The starting design is an antibody Fv, paired VH and VL domains, placed against an HTH arsR-type domain-containing protein from Pseudomonadota, a member of a family of helix-turn-helix DNA-binding proteins.

Target: MADLFNTLSSGVRREIISLLKDKDLTAGEIADRLDVTKPTLSGHFNVLKSADLIIAERSGTTITYSLNTTVAEELLASLVGLLTSKEKDKG
Starting design, VH then VL: VH: QVQLVQSGAEVKKPGSSVKVSCKASGYTFTEYRMNWVRQAPGQGLEWMGRVSPNDGSTDYAEKFKKRVTITADKSTSTAYMELSSLRSEDTAVYYCARFAPYYPDGNYWGQGTLVTVSS VL: EIVLTQSPDFQSVTPKEKVTITCSANSAVSYIYWYQQKPDQSPKLWVHGTSKLESGVPSRFSGSGSGTDFTLTINSLEAEDAATYYCHHRDMDYSTFGGGTKVEIK

This is the structural model for those sequences.
């Protein structure tokens, strides 16, 4: 199963999230900005969709992706909790 | 360790063609687009076009569209840029580049290939 | 098509002083990249996504801007920062570079 660590381990996937934070984009628009091939991008989309971090909306032959802000905020909260617990210095 | 290694410098006569190669290693060649950028002596960077190695599709800058052909050979992990009908103003260093922005997928450039077009 | 105009073409700057480089697009773009190039070397990606410094880029560099106007700033110039800087935009059908800004130590 993809987990949070694996989902965010790819620089490409992190950049997809960053792009979608700003606006919804088609697969082609994302591919052009990342300069990766479309099959590679499809693999990254599948990982992000499986983690519910992105939402695909089909209109005809075009797929538009958006960021699932609820899930993204939940992941952020989880990371903050992990880092706060890890960063406590108990010497 | 991504490397882009280009073919050596060339001297060409006006009206001829040049084909520059770019051999990629250290990554899966079909996952990233390959770009070609040139730089005339003392001048800025000029994007010429790109290829998607997985299916051979291309995008060309309008300035070069009628004279440039960019290809990729998946079996050798090598991209090519061919520029025809050479003129003296085509004298430049020609670079291949992979523009992906993020670690470990970073941005990489070949060493450059000087093409001199002398009349 | 997008045209990127950089300013100034040259600047010669006293060490430790601030350097400001501008990149203006003829119509709005989502973001741009900055490259550093030293003589006889290939360009290096320096800033991506308008403001995100590449690994190893000193914190004295910053990028900013939106719409049509973008800036690269070196807040205290060091000798190793002498180089030519290019802005760069990518889109669905094309890519384009600004004309470059050469920065020299005075």
């Amino acid at each position: 199963m993809a987990d949070l660590f694996n989902t965010l381990s790819s620089g490409v996937r992190r950049e997809i999230i960053s792009l979608l934070k700003d606006k919804d984009l088609t697969a082609g628009e994302i591919a052009d900005r990342l300069d990766v091939t479309k099959p590679t991008l499809s693999g990254h989309f599948n990982v992000l969709k499986s983690a519910d971090l992105i939402i695909a909306e089909r209109s005809g032959t075009t797929i538009t992706y958006s960021l699932n802000t609820t899930v993204a905020e939940e992941l952020l909260a989880s990371l903050v909790g992990l880092l706060t617990s890890k960063e406590k210095d108990k010497g | 360790q991504v490397q882009l290694v280009q073919s050596g410098a060339e001297v060409k006569k006006p009206g001829s063609s040049v084909k520059v190669s770019c051999k990629a290693s250290g990554y899966t060649f079909t996952e990233y687009r390959m770009n070609w950028v040139r730089q005339a002596p003392g001048q800025g960077l000029e994007w010429m076009g790109r290829v998607s190695p997985n299916d051979g599709s291309t995008d060309y800058a309008e300035k070069f569209k009628k004279r440039v052909t960019i290809t990729a050979d998946k079996s050798t992990s090598t991209a090519y840029m061919e520029l025809s009908s050479l003129r003296s103003e085509d004298t430049a260093v020609y670079y291949c580049a992979r523009f992906a922005p993020y670690y470990p997928d970073g941005n990489y450039w070949g060493q450059g290939t000087l093409v001199t077009v002398s009349s | 098509e997008i045209v990127l105009t950089q300013s100034p073409d040259f600047q010669s700057v006293t060490p430790k002083e601030k350097v400001t480089i501008t990149c203006s697009a003829n119509s709005a773009v989502s973001y741009i990249y900055w490259y550093q190039q030293k003589p006889d070397q290939s360009p290096k990606l320096w800033v991506h996504g308008t403001s995100k410094l590449e690994s190893g880029v000193p914190s004295r560099f910053s990028g900013s801007g939106s719409g049509t106007d973008f800036t690269l700033t070196i807040n205290s110039l060091e000798a190793e920062d002498a180089a030519t800087y290019y802005c760069h935009h990518r889109d669905m059908d094309y890519s384009t570079f600004g004309g470059g800004t050469k920065v020299e130590i005075k």

Residues are numbered sequentially along each chain, not by an antibody scheme. The Fv sits over a target loop, D35 to T37, and the helices on either side of it. VH does most of the work. In CDR-H1, the backbones of T30 and E31 hydrogen-bond to target T37, R33 forms a salt bridge with D32, and N35 hydrogen-bonds to D35. In CDR-H2, R50 forms salt bridges with D32 and D35, while N54 lies against T37 and P39. In CDR-H3, F99 rests on D35 and Y102 on G11 and E15. VL gathers around target R33: S30 hydrogen-bonds to it, Y31 packs against it and L19, and the side chains of Y33 and R90 reach its backbone. All structures here, and every effect on binding, are computed from models; none has been tested in the lab.

Trial 1 makes two swaps, VH Y32T in CDR-H1 and VL M92N in CDR-L3. Y32 packs on target V36, and M92 only grazes D32. Together the swaps are predicted to stabilize the complex, so both carry forward into the baseline. T32 now makes light contact with D35, V36 and T37, while the backbone of N92 hydrogen-bonds to D32. The smaller, polar T32 may suit the mixed surface of this loop, but the trial cannot divide the credit between the two positions.

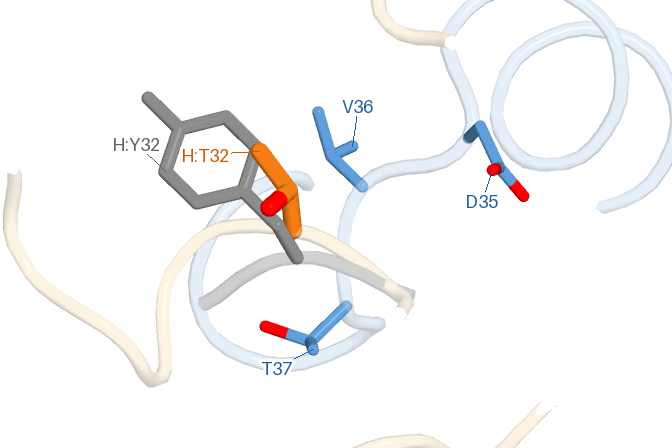
VH Y32T, with the old side chain in gray, the new one in orange and target residues D35, V36 and T37 in blue. The close-ups each come from a single predicted structure, whose polar contacts are dashed; only those that persist from model to model count as bonds in the text.

Trial 2 pairs VH T32Y with VH F99L. In the baseline, T32 lightly touches D35, V36 and T37, and F99 packs on D35 from CDR-H3. The predicted effect is neutral, and the baseline stays as it was. Y32 packs on V36 again and L99 keeps only a slight contact with D35, while VL Y33 and R90 lose hydrogen bonds to the target backbone at R33 and D32. Tyrosine and leucine are both able to make nonpolar contact, which may help the pair hold level, though one swap could be masking the other.

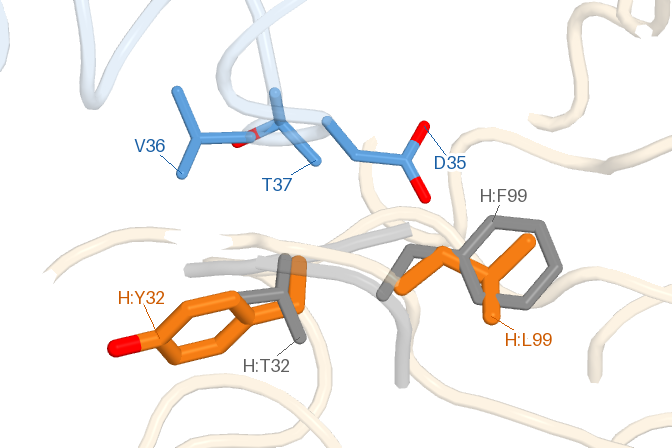
VH T32Y and F99L beside target residues D35, V36 and T37.

Trial 3 combines VH E31K with VL N92M. E31 hydrogen-bonds to T37 through its backbone and packs on T40; the backbone of N92 hydrogen-bonds to D32. The predicted effect of the pair is negative, and the baseline is kept. K31 retains the backbone bonds to T37 and adds one to T40, but its packing there is gone. M92 moves onto E29 and loses the bond to D32, and VL Y33 and R90 again lose their bonds to the target backbone. Methionine offers E29 no polar partner, a possible weakness, but the cost cannot be assigned to either swap.

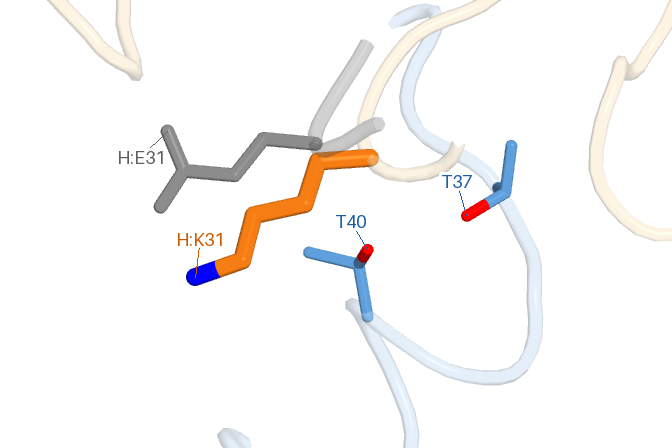
VH E31K beside target residues T37 and T40.

Trial 4 tests VH Y102P together with VL N92M. Y102, in CDR-H3, packs on V12 and V36, and N92 keeps its backbone bond to D32. This pair, too, is predicted to destabilize the complex, and neither swap is adopted. P102 only skims V12. M92 packs on G28 and keeps the backbone bond to D32, so that bond alone does not account for the result. The loss of a large aromatic side chain at 102 is a plausible contributor, with the share due to M92 unknown.

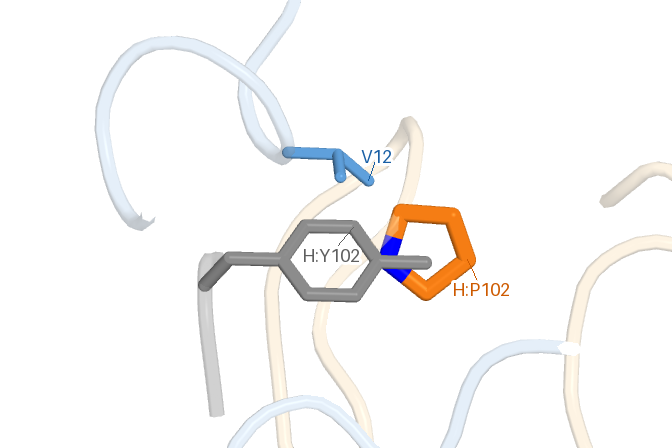
VH Y102P beside target residue V12, with the old binder laid onto the new pose.

Trial 5 changes VL at two places, Y31S in CDR-L1 and R90I in CDR-L3. Y31 packs on L19 and R33, and the side chain of R90 hydrogen-bonds to the backbone of D32 and R33. The predicted effect is positive, and both swaps join the baseline. The whole pose shifts: S31 is left with a faint contact to E15, I90 packs on R33 and D35, and VH R33 and R50 make new contacts with D32. Some older contacts disappear, including the VH R33 salt bridge with D35. Removing a positive charge from beside target R33 probably eases repulsion, although Y31S came along with it.

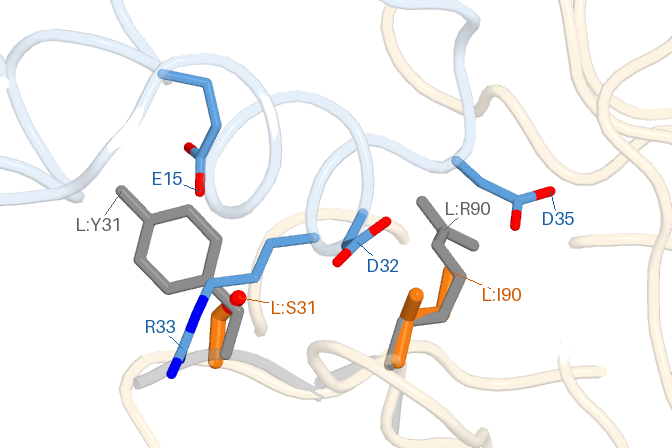
VL Y31S and R90I beside target residues E15, D32, R33 and D35, with the old binder laid onto the new pose.

Trial 6 is a single swap, VH F99N, where F99 packs on D35. It is predicted to destabilize the complex, leaving the baseline unchanged. N99 still packs on D35, but VH R33 no longer packs on V36, VL I90 leaves D35, and the salt bridge between VL D91 and target R33 is lost. VL S30 gains a hydrogen bond to R33, evidently too little to compensate. Asparagine is smaller and more polar than phenylalanine, so the site may miss a bulky nonpolar group.

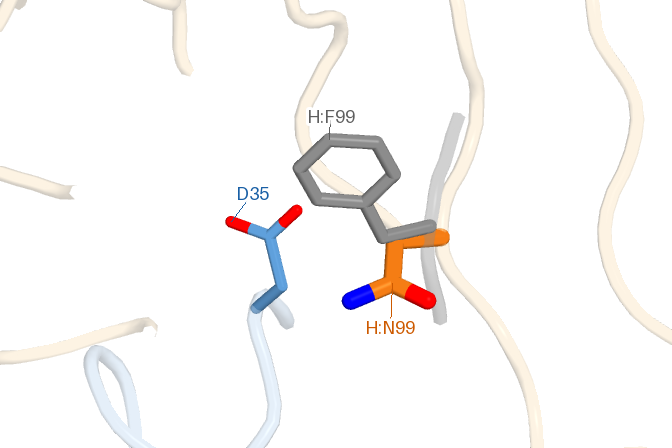
VH F99N beside target residue D35.

Trial 7 turns to CDR-H2 with VH P53I. P53 has only a light contact with T37. The predicted effect is strongly negative, and P53 remains. The model gives no reliable placement for I53, so there are no new contacts to interpret. So large a drop from so small a contact suggests that proline matters for more than touch, perhaps through its rigidity.

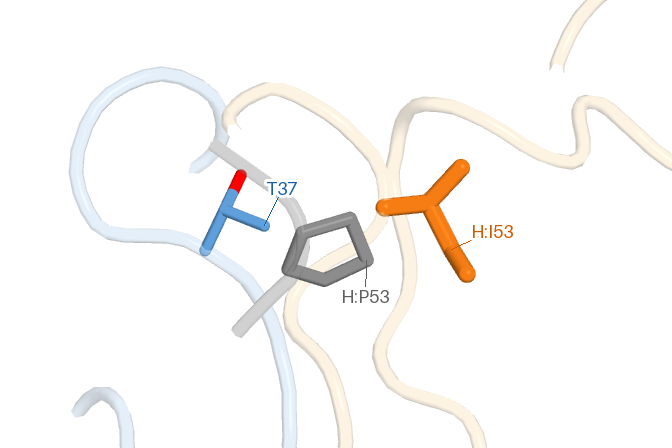
VH P53I beside target residue T37.

Trial 8 makes the swap VH P101L in CDR-H3, where P101 lightly touches L34. The predicted effect is about nil, so the baseline does not move. L101 brushes E15 as well as L34, while Y102 loses its packing on L34 and Y103 its packing on V12. Both proline and leucine are nonpolar, which may be why the site tolerates the exchange.

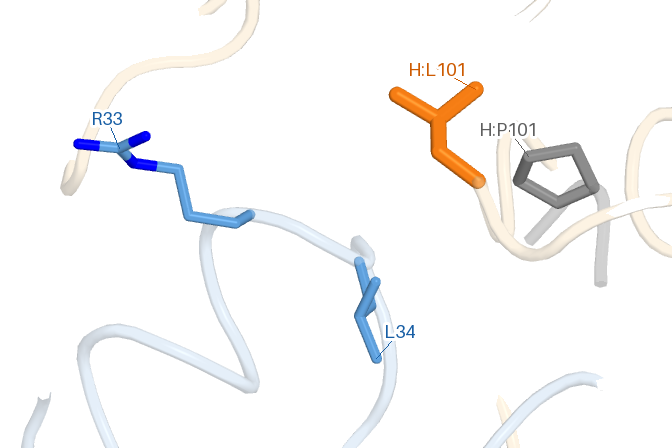
VH P101L beside target residues R33 and L34.

Trial 9 stays in CDR-H3 with VH P104G. P104 has no lasting contact with the target. Even so, the swap is predicted to destabilize the complex by a wide margin, and it is dropped. G104 has no lasting contact either, so the contacts do not explain the loss. Glycine is far more flexible than proline, and a looser loop is a reasonable guess.

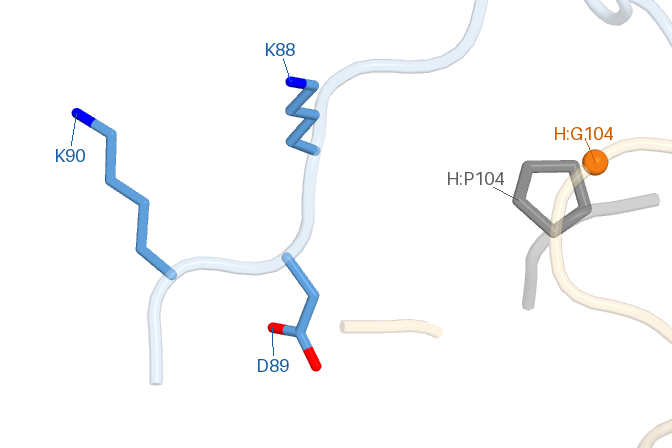
VH P104G, drawn with target residues K88, D89 and K90.

Trial 10 returns to position 53 with VH P53E, replacing the proline that lightly touches T37. The predicted effect is negative, and the baseline is retained. E53 has no steady contact, VH R33 loses its backbone pairing with D35, and N54 no longer packs on P39. As with isoleucine, proline's rigidity is given up, which may be what disturbs the neighboring contacts.

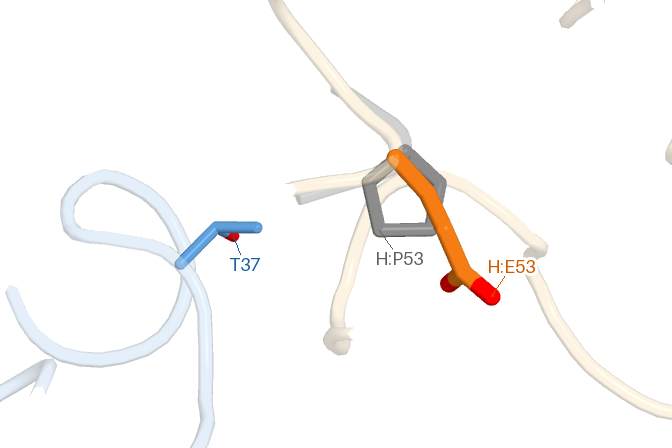
VH P53E beside target residue T37.

Trial 11 joins VH N35Y and VL I90V. N35 hydrogen-bonds to D35, and I90 packs on R33 and D35. The pair is predicted to destabilize the complex severely, and the baseline keeps N35 and I90. Neither new residue can be placed with confidence. Tyrosine is much larger than asparagine and may not fit, whereas valine is a modest change from isoleucine; still, nothing here separates the two.

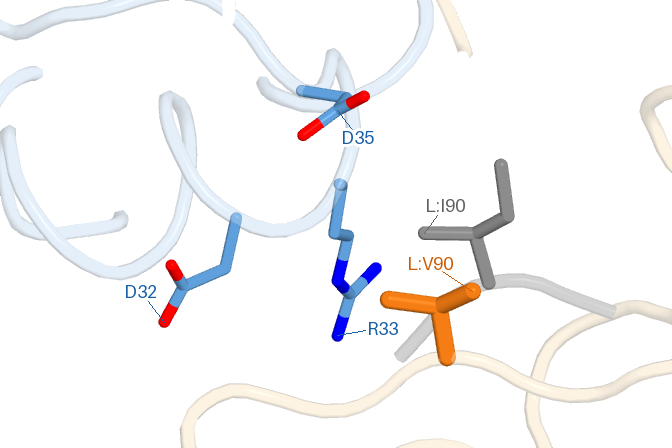
VL I90V beside target residues D32, R33 and D35.

Trial 12 is the single swap VH R33K. R33 packs on D32, D35 and V36, forms a salt bridge with D32, pairs its backbone with D35, and hydrogen-bonds through its side chain to the backbone of V36. The swap is predicted to stabilize the complex, and K33 enters the baseline. K33 keeps all of this except the bond to V36. Lysine preserves the positive charge facing D32, which explains why the change is tolerated; the contacts do not show why it is an improvement.

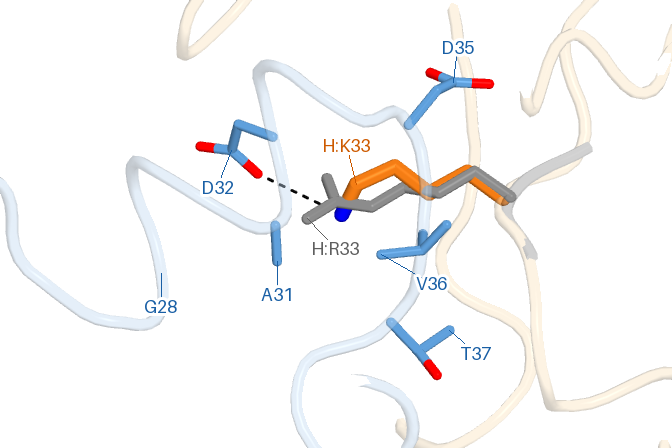
VH R33K beside target residues G28, A31, D32, D35, V36 and T37.

Trial 13 revisits position 32 with VH T32K. T32 lightly touches D35, V36 and T37. The predicted effect is negative, so T32 stays. K32 packs on V36, but K33 no longer packs on D32 and Y103 leaves V36. A charged side chain probably gains little from nonpolar V36.

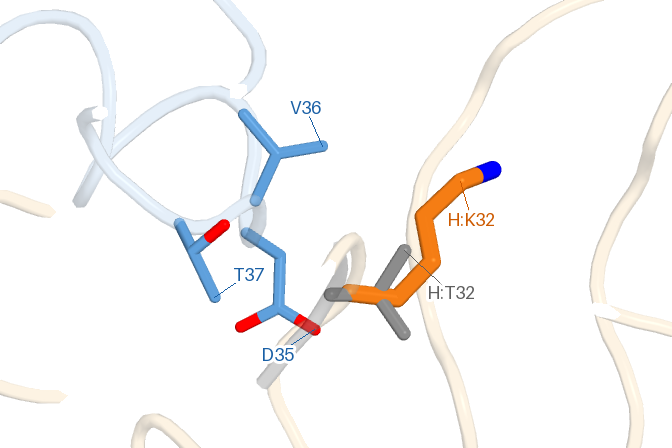
VH T32K beside target residues D35, V36 and T37.

Trial 14 alters CDR-H2 twice, with VH S52H and N54T. S52 barely reaches T37, and N54 packs on T37 and P39. The combined effect is predicted to be strongly negative, and the baseline stands. H52 touches D32 only lightly, T54 holds T37 but not P39, and both K33 and R50 lose their packing on D32. The bulkier histidine may crowd these basic residues, though N54T could share the blame.

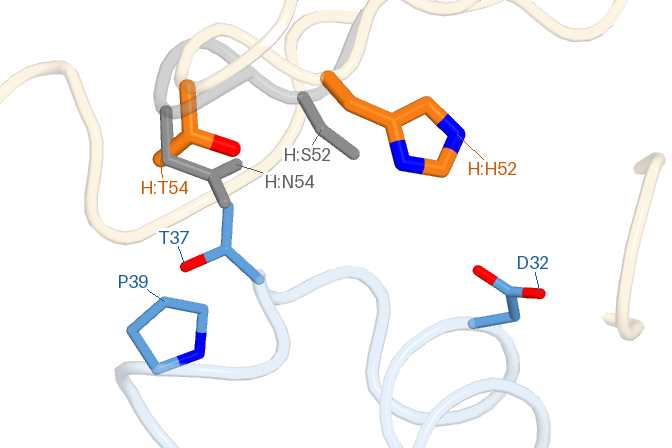
VH S52H and N54T beside target residues D32, T37 and P39.

Trial 15 pairs VH R50I with VH F99P. R50 forms salt bridges with D32 and D35, packs on D32 and hydrogen-bonds to its backbone; F99 packs on D35. Together they are predicted to destabilize the complex greatly, and neither is kept. Neither new residue has a reliable placement. Isoleucine cannot replace a positive charge opposite two acids, a likely cause, but F99P clouds the reading.

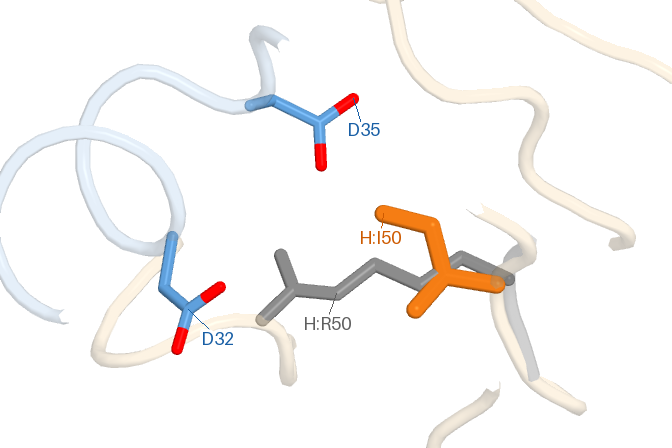
VH R50I beside target residues D32 and D35, with the variant laid onto the earlier design's pose.

Trial 16 swaps VH Y102F. Y102 packs on G11, V12, E15 and L34 and hydrogen-bonds to E15. The predicted effect is close to zero, and Y102 remains in the baseline. F102 still packs on V12 and E15 but gives up the hydrogen bond and the contacts with G11 and L34. The aromatic ring seems to matter more here than the hydroxyl.

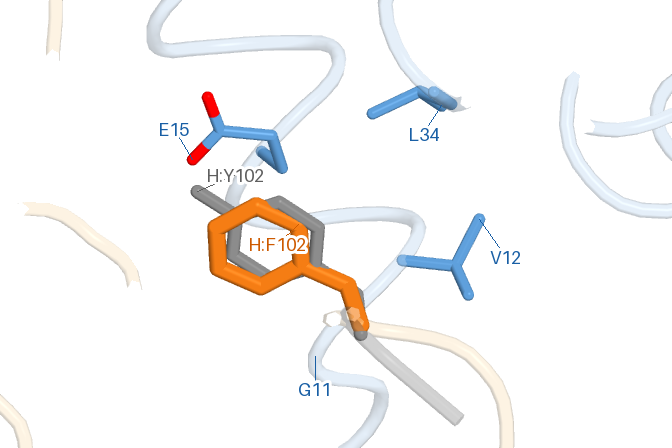
VH Y102F beside target residues G11, V12, E15 and L34.

The best design overall is therefore the baseline set in trial 12, carrying VH Y32T and R33K with VL Y31S, R90I and M92N. Relative to the start, the predicted effect is large and positive.

Final design, VH then VL: VH: QVQLVQSGAEVKKPGSSVKVSCKASGYTFTETKMNWVRQAPGQGLEWMGRVSPNDGSTDYAEKFKKRVTITADKSTSTAYMELSSLRSEDTAVYYCARFAPYYPDGNYWGQGTLVTVSS VL: EIVLTQSPDFQSVTPKEKVTITCSANSAVSSIYWYQQKPDQSPKLWVHGTSKLESGVPSRFSGSGSGTDFTLTINSLEAEDAATYYCHHIDNDYSTFGGGTKVEIK

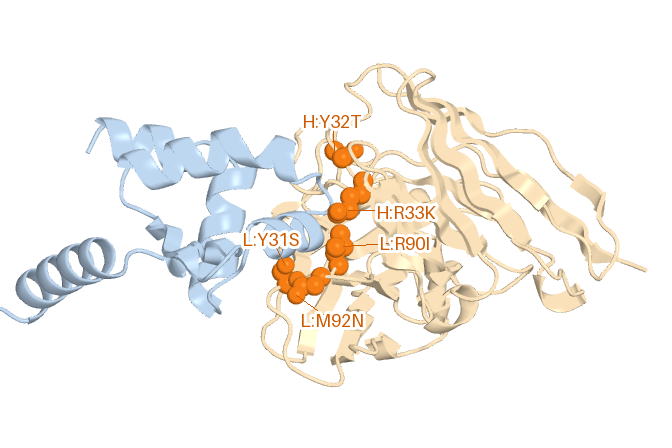
The whole final complex, with the target in pale blue, the binder in pale orange and the side chains that differ from the start as orange spheres.

What the predictions favor is a VH-led interface built on charge. Target D32 and D35 call for positive side chains: lysine at VH 33, and arginine at VH 50, where the only replacement tried fell sharply, though alongside F99P. VH N35 supplies a hydrogen bond to D35 and is best left alone, with the same caution about a paired swap. Near V12 and E15, VH 102 wants an aromatic side chain, with or without the hydroxyl. VH 99 favors a nonpolar one: asparagine does worse, while leucine holds level in a pair. At VH 32, small, polar threonine serves well and lysine does not. Around target R33, VL does better with I90 than with another arginine, as far as a paired swap can show, and with D91 offering a negative charge. N92 looks preferable to methionine, but it was never tested alone. Finally, the predictions warn against replacing VH P53 or P104, however little they touch the target, and against altering S52 and N54 together.